Q: What surface of the target does this minibinder cover?

A: The target is a DUF1653 domain-containing protein from Eubacteriales, possibly just one domain of it. The 90-residue binder covers a patch of strands and adjoining loops, where nonpolar side chains are mixed with charged ones. All structures and changes in binding discussed here are computed predictions, with no laboratory measurement behind them.

Q: Here is the target: MVRIPKANEVYKHFKGNLYQVMTVAEHSETGEELVIYQALYGEGKVYARPLADFCAVLDKGKYPDAAQEHRFELQEPEEMTLDPMVLEFLDADNCEDRLNILSALKHRITDDMINTMAVACDVEVPEGRIEDRYYSLKNCLLTKKKFEGSRLR

And here is the starting binder: SPEKLLVFIYDKKLTEEDPDEIEIVNIIESDNVEEILKEVKEFLEENDPEDLGIVVAPDSEELKEELEELKERVKELVEEIKEERKEENQ

How do they fit together?

A: The binder's third strand runs along target residues 23 to 28, with backbone hydrogen bonds from Ile54 to Ser28 and from Val56 to Glu26. A binder loop makes similar bonds, from Ile22 to Ala48 and from Ile24 to Val46. From the first strand, Phe8 rests on the target's Met22, Thr23 and Ile36, and Tyr10 meets its His27. The second helix adds salt bridges to the target's Glu26 and Glu29.

Q: The edits are all in the binder. What does Leu67 to Tyr do, in the second helix?

A: Predicted binding is improved. Leucine has no steady contact with the target, whereas tyrosine hydrogen-bonds to the target's Glu26. Its greater reach and its hydroxyl, a good partner for a carboxylate, probably explain the gain. The binder's Ile24 also picks up packing on Ile36. This design becomes the current lead.

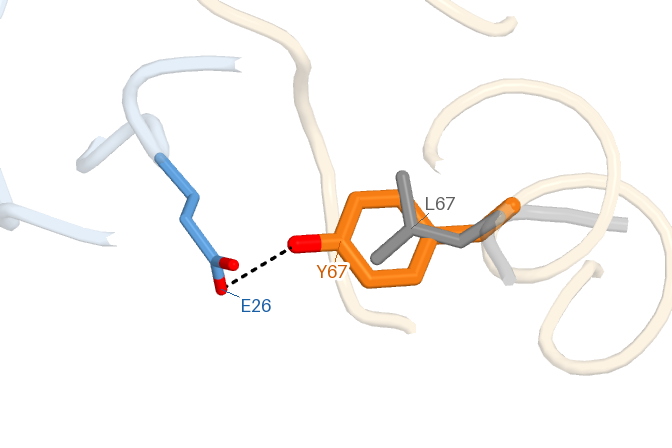
Leu67 to Tyr beside the target's Glu26, with the old side chain in gray, the new one in orange and target residues in blue. Dashes in these pictures mark polar contacts in a single prediction; a bond that most other predictions lack is treated as absent in the text.

Q: What about Asp20 to Asn together with Glu23 to Arg, both in the loop?

A: The pair is computed to be favorable, and both edits join the current lead. Asp20 sits against the target's Asp53, like charge against like charge. Asparagine keeps the shape, drops the charge and forms a hydrogen bond there. Arg23 trades packing on the target's Tyr47 for packing on Lys45, despite their shared positive charge. Elsewhere, the binder's Glu21 gains a salt bridge to Arg49, while its Asp18 comes close to Asp53. Relief of repulsion at position 20 is a plausible cause, but neither edit is tested alone.

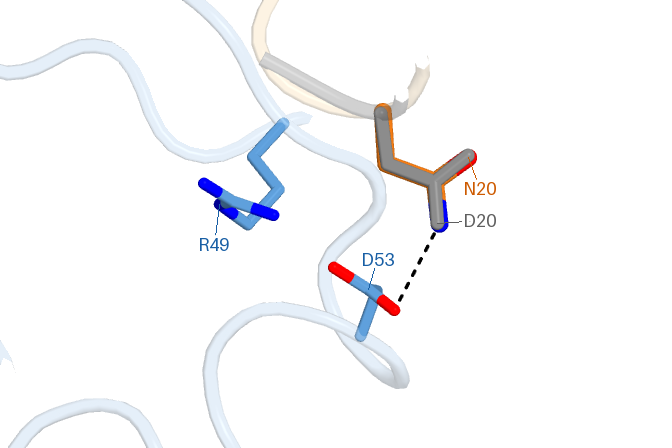
Asp20 to Asn, with the target's Arg49 and Asp53.

Q: And Glu16 to Gln, in the same loop?

A: Predicted binding is unchanged. Glutamate lies against the target's Tyr47, and glutamine only grazes it, so neither that packing nor the charge seems to matter much. The current lead keeps Glu16.

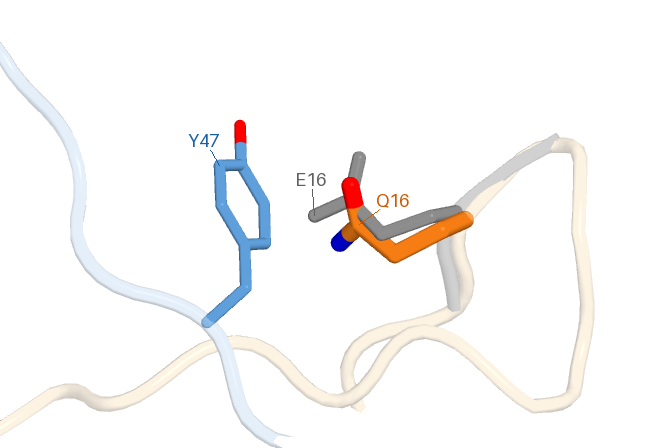
Glu16 to Gln near the target's Tyr47, with the old binder laid onto the new pose.

Q: How does Val56 to Arg fare, in the third strand?

A: It ranks worse and is dropped. The backbone hydrogen bond to the target's Glu26 disappears, and arginine merely brushes Ala25. The binder's Ala57 also loses its packing on Thr23 and Ala25, and its Lys71 no longer packs on Glu26. A long, charged side chain here appears to unsettle the strand pairing.

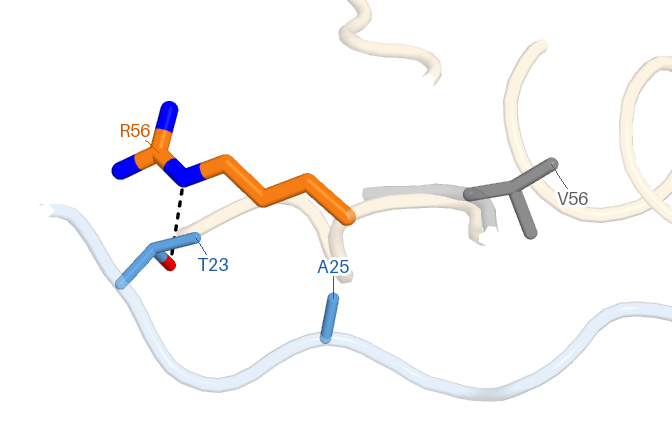
Val56 to Arg with the target's Thr23 and Ala25, the old binder overlaid on the new pose.

Q: Back in the loop, what happens with Glu21 to Tyr?

A: The design ranks about the same, so the current lead stands. Glutamate hydrogen-bonds to the target's Tyr37, forms a salt bridge with Arg49 and packs on Tyr47. Tyrosine retains only the packing. The binder's Asn20 gains contact with Pro50, while its Glu16 leaves Tyr47.

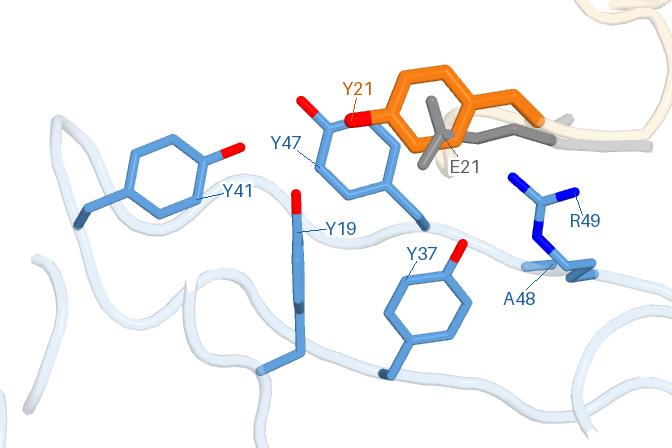
Glu21 to Tyr among the target's Tyr37, Tyr47 and Arg49.

Q: And Glu21 to Ala?

A: This is computed to be neutral too, and is not kept. Alanine makes only glancing contact with the target's Tyr37, Tyr47, Ala48 and Arg49, though the binder's Asn20 now rests on Arg49. Glutamate's polar bonds apparently add little overall, perhaps because water competes for the same partners.

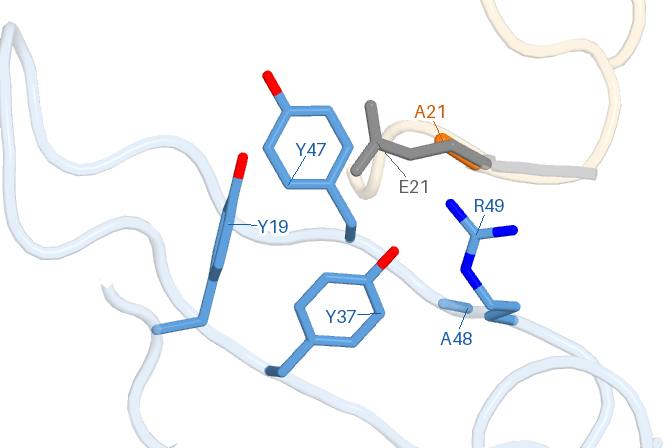
Glu21 to Ala, with the target's Tyr37, Tyr47, Ala48 and Arg49.

Q: What does Ala57 to Lys do, in the third strand?

A: Predicted binding is reduced, so alanine stays. Its methyl group fits against the target's Thr23 and Ala25, while lysine holds on to Thr23 alone. The site may be too tight for a long side chain.

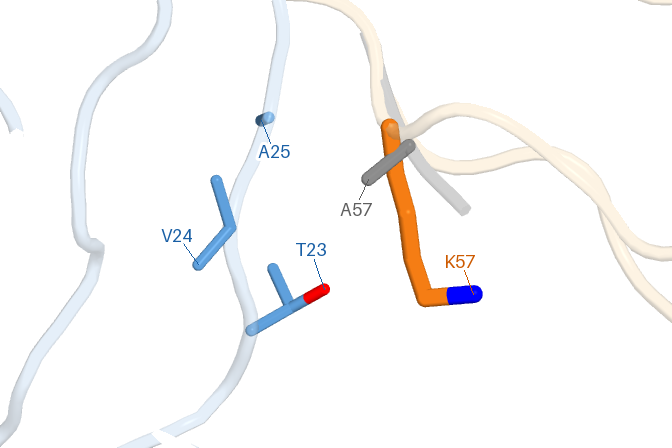
Ala57 to Lys beside the target's Thr23, Val24 and Ala25.

Q: Suppose Ala57 to Ile is combined with Glu21 to Gln?

A: That design ranks far worse and is discarded. Gln21 replaces the salt bridge to the target's Arg49 with a hydrogen bond and keeps its contacts with Tyr37 and Tyr47. Ile57 still packs on Thr23 and Ala25, but the binder's Tyr67 loses its bond to Glu26. These changes hardly explain so large a drop. Since position 21 tolerates other replacements, bulk at 57 is the likelier cause.

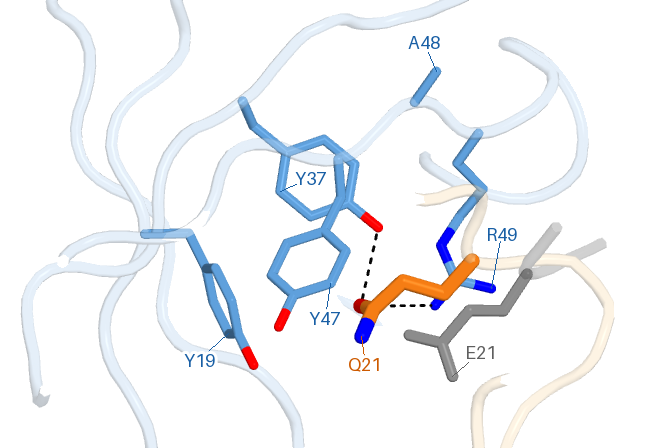
Glu21 to Gln, with the target's Tyr37, Tyr47 and Arg49.

Q: How about Ile54 to Val in the third strand, with Lys75 to Asp in the second helix?

A: The combination is computed to be unfavorable, and neither edit is kept. Val54 retains one hydrogen bond to the target's Ser28 but loses the one between backbones. Further along, the binder's Val55 comes off Glu26 and His27, and Val56 loses its bond to Glu26. Position 75 only skims Ser28 with either side chain. New contacts, from the binder's Lys12 to Glu29 and Ile27 to Met22, evidently do not offset the loosened strand. Either edit could be responsible.

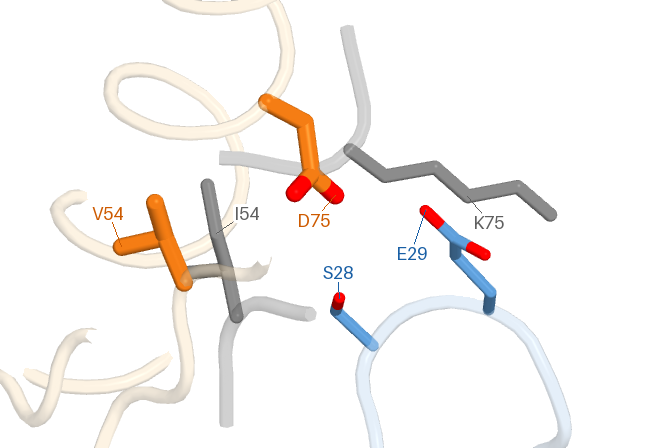
Ile54 to Val and Lys75 to Asp, near the target's Ser28 and Glu29.

Q: What about Glu21 to Gln with Ile27 to Thr, in the second strand?

A: There is no appreciable change in predicted binding, and the current lead stays. Gln21 keeps the target's Tyr37 and Tyr47 but gives up the Arg49 salt bridge. Thr27 loses isoleucine's packing on Val46, and the binder's Asp18 loses a salt bridge to Arg71. With Gln21 tolerated here, Ile57 looks more likely to be behind the earlier large drop.

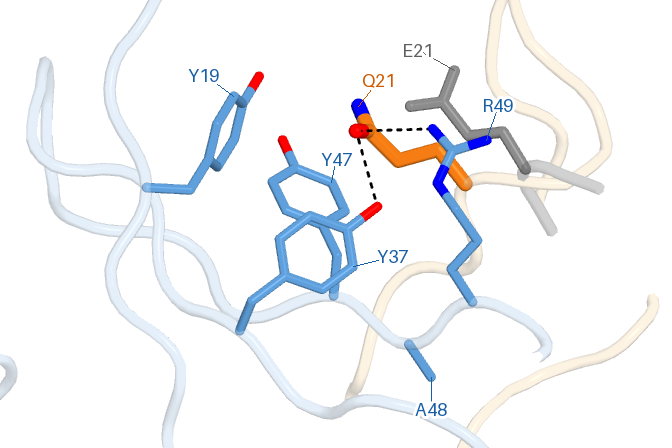
Glu21 to Gln amid the target's Tyr19, Tyr37, Tyr47 and Arg49.

Q: And Val55 to Leu, in the third strand?

A: This edit is computed to be favorable and enters the current lead. Valine packs on the target's Ala25, Glu26, His27 and Leu34, and leucine on just Glu26 and His27. Leucine's longer shape might seat the strand more comfortably, but the contacts do not account for the gain.

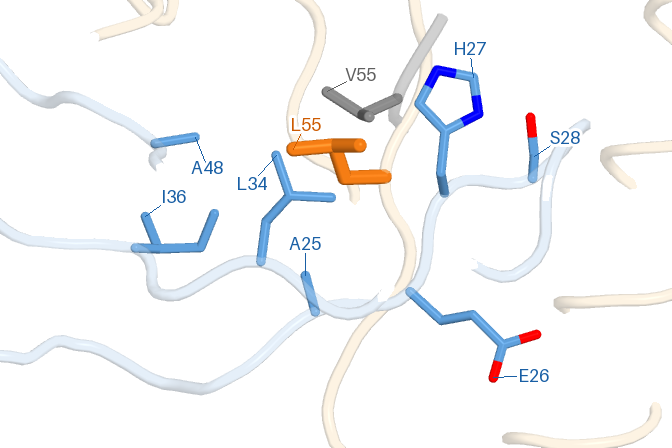
Val55 to Leu, with the target's Ala25, Glu26, His27 and Leu34.

Q: What comes of Arg23 to Pro, in the loop?

A: It ranks level with the current lead and is not adopted. By now arginine packs on the target's Lys45 and Tyr47. Proline keeps Tyr47 and removes the like-charge pairing with Lys45, while the binder's Ile24 loses contact with Ala48. Arginine seems dispensable, hinting that Asn20 matters more in the earlier pair.

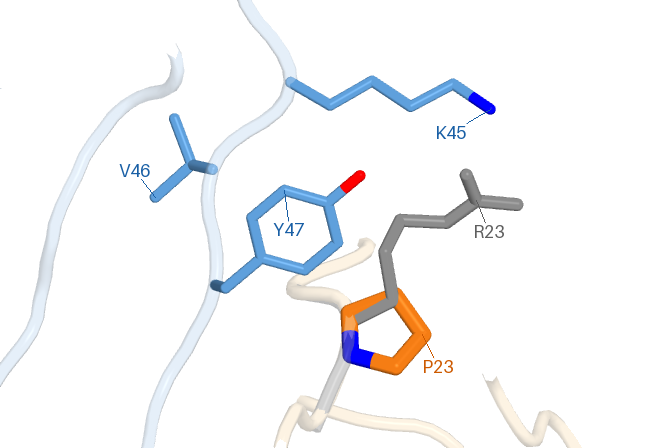
Arg23 to Pro beside the target's Lys45, Val46 and Tyr47.

Q: What if Ile22 to Val in the loop comes with Val56 to Leu in the strand?

A: Predicted binding holds steady, and neither is carried forward. Val22 preserves the packing and backbone bond with the target's Ala48. Leu56 preserves the backbone bond to Glu26, which arginine loses, and adds packing on Ser28. Some contacts nearby come and go, but modest nonpolar swaps seem compatible with both backbone pairings.

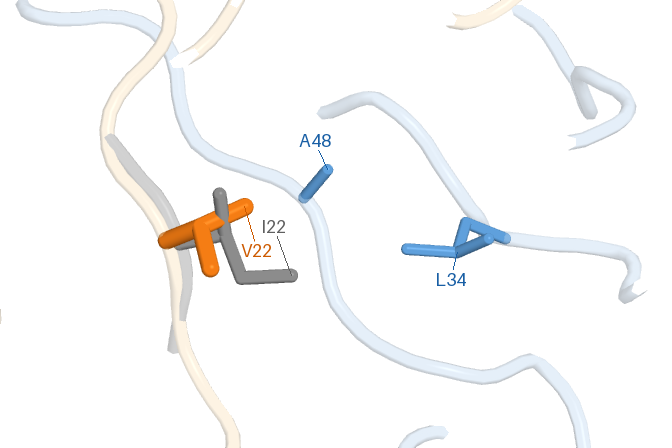
Ile22 to Val, with the target's Leu34 and Ala48.

Q: How does Lys75 to Ile do, in the second helix?

A: The computed effect is neutral, so lysine remains. Isoleucine packs on the target's Ser28, which lysine scarcely reaches. A small polar residue probably offers little nonpolar surface to bury.

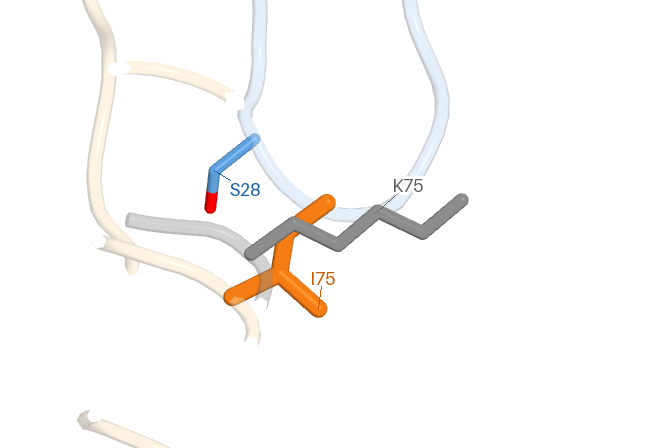
Lys75 to Ile next to the target's Ser28.

Q: And Ile54 to Met, in the third strand?

A: It ranks about equally and is left out. Methionine keeps both hydrogen bonds to the target's Ser28. Those use the binder's backbone, which may be why this side chain can be exchanged.

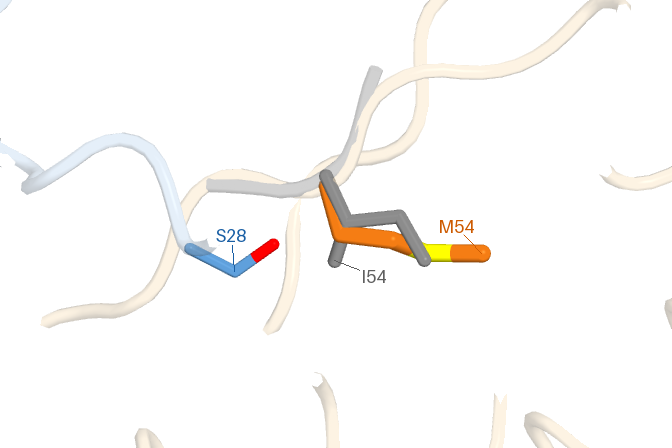
Ile54 to Met, with the target's Ser28.

Q: What about Tyr10 to Asn in the first strand, with Ile24 to Lys in the loop?

A: Predicted binding is greatly reduced, and the design is set aside. Asn10 loses tyrosine's hydrogen bond and packing with the target's His27. Lys24 gives up the backbone bond to Val46 and the packing on Val46, Tyr47 and Ala48, bonding instead to the backbone of Glu43. The binder shifts position, and its Asp18 and Asn20 lose their bonds to Arg49 and Asp53. Two anchors seem to go at once, so their shares cannot be separated.

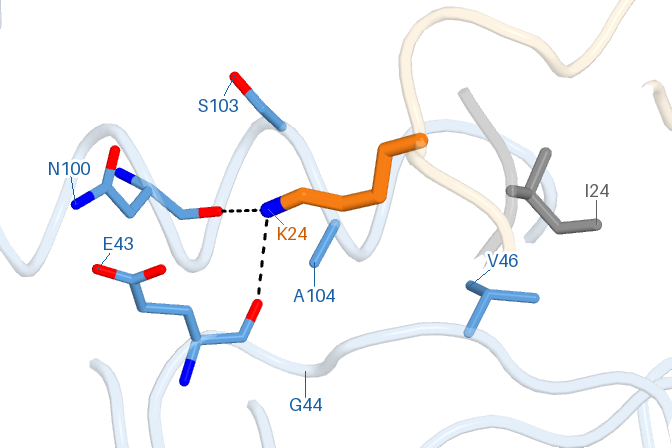
Ile24 to Lys near the target's Glu43, Gly44 and Val46, with the old binder laid onto the new pose.

Q: And Glu21 to Asp in the loop, with Lys71 to Phe in the second helix?

A: Predicted binding is unchanged, and the current lead stands. Asp21 reproduces glutamate's contacts with the target's Tyr37, Tyr47 and Arg49. Phe71 gives up the salt bridge to Glu26 but spreads across Glu26, His27 and Ser28, possibly an even trade.

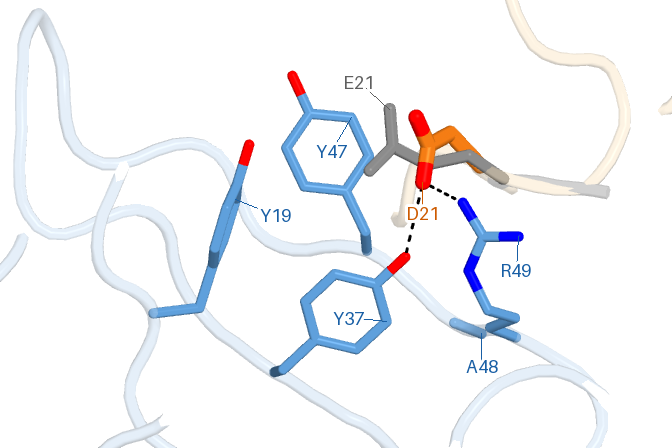
Glu21 to Asp, with the target's Tyr37, Tyr47 and Arg49.

Q: Which design is best overall?

A: The one carrying Leu67 to Tyr, Asp20 to Asn, Glu23 to Arg and Val55 to Leu. It ranks far better than the start, and its interface is predicted with confidence.

Its sequence is: SPEKLLVFIYDKKLTEEDPNEIRIVNIIESDNVEEILKEVKEFLEENDPEDLGILVAPDSEELKEEYEELKERVKELVEEIKEERKEENQ

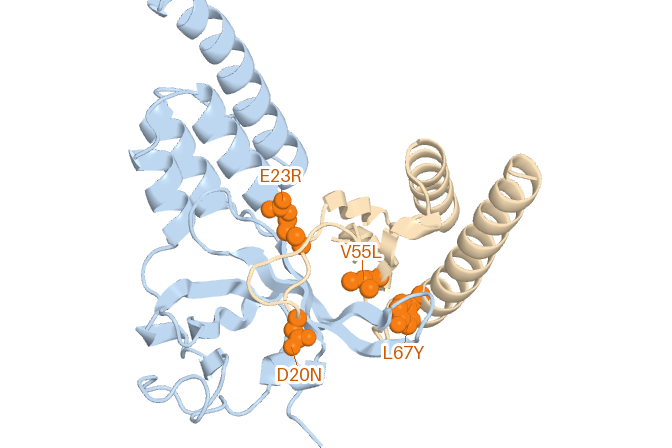
The whole final complex, with the target in pale blue, the binder in pale orange and side chains that differ from the start as orange spheres.

Q: So what does this target want from a binder?

A: The predictions favor two intact stretches of backbone pairing: binder residues 54 and 56 with the target's Ser28 and Glu26, and binder residues 22 and 24 with its Ala48 and Val46. Along the strand, they favor leucine at 55, a modest nonpolar residue at 56 and a small one at 57. They also favor tyrosine at 67 to reach the target's Glu26, and probably neutral asparagine at 20 facing its Asp53. Tyr10 and Ile24 are best retained, though tested only together, and Phe8 provides nonpolar packing that no edit probes.

Binder positions 16, 21 and 23 appear tolerant, and extra packing from 71 or 75 brings no predicted gain. The things to avoid are arginine at 56, bulk at 57, Val54 combined with Asp75, and Asn10 combined with Lys24.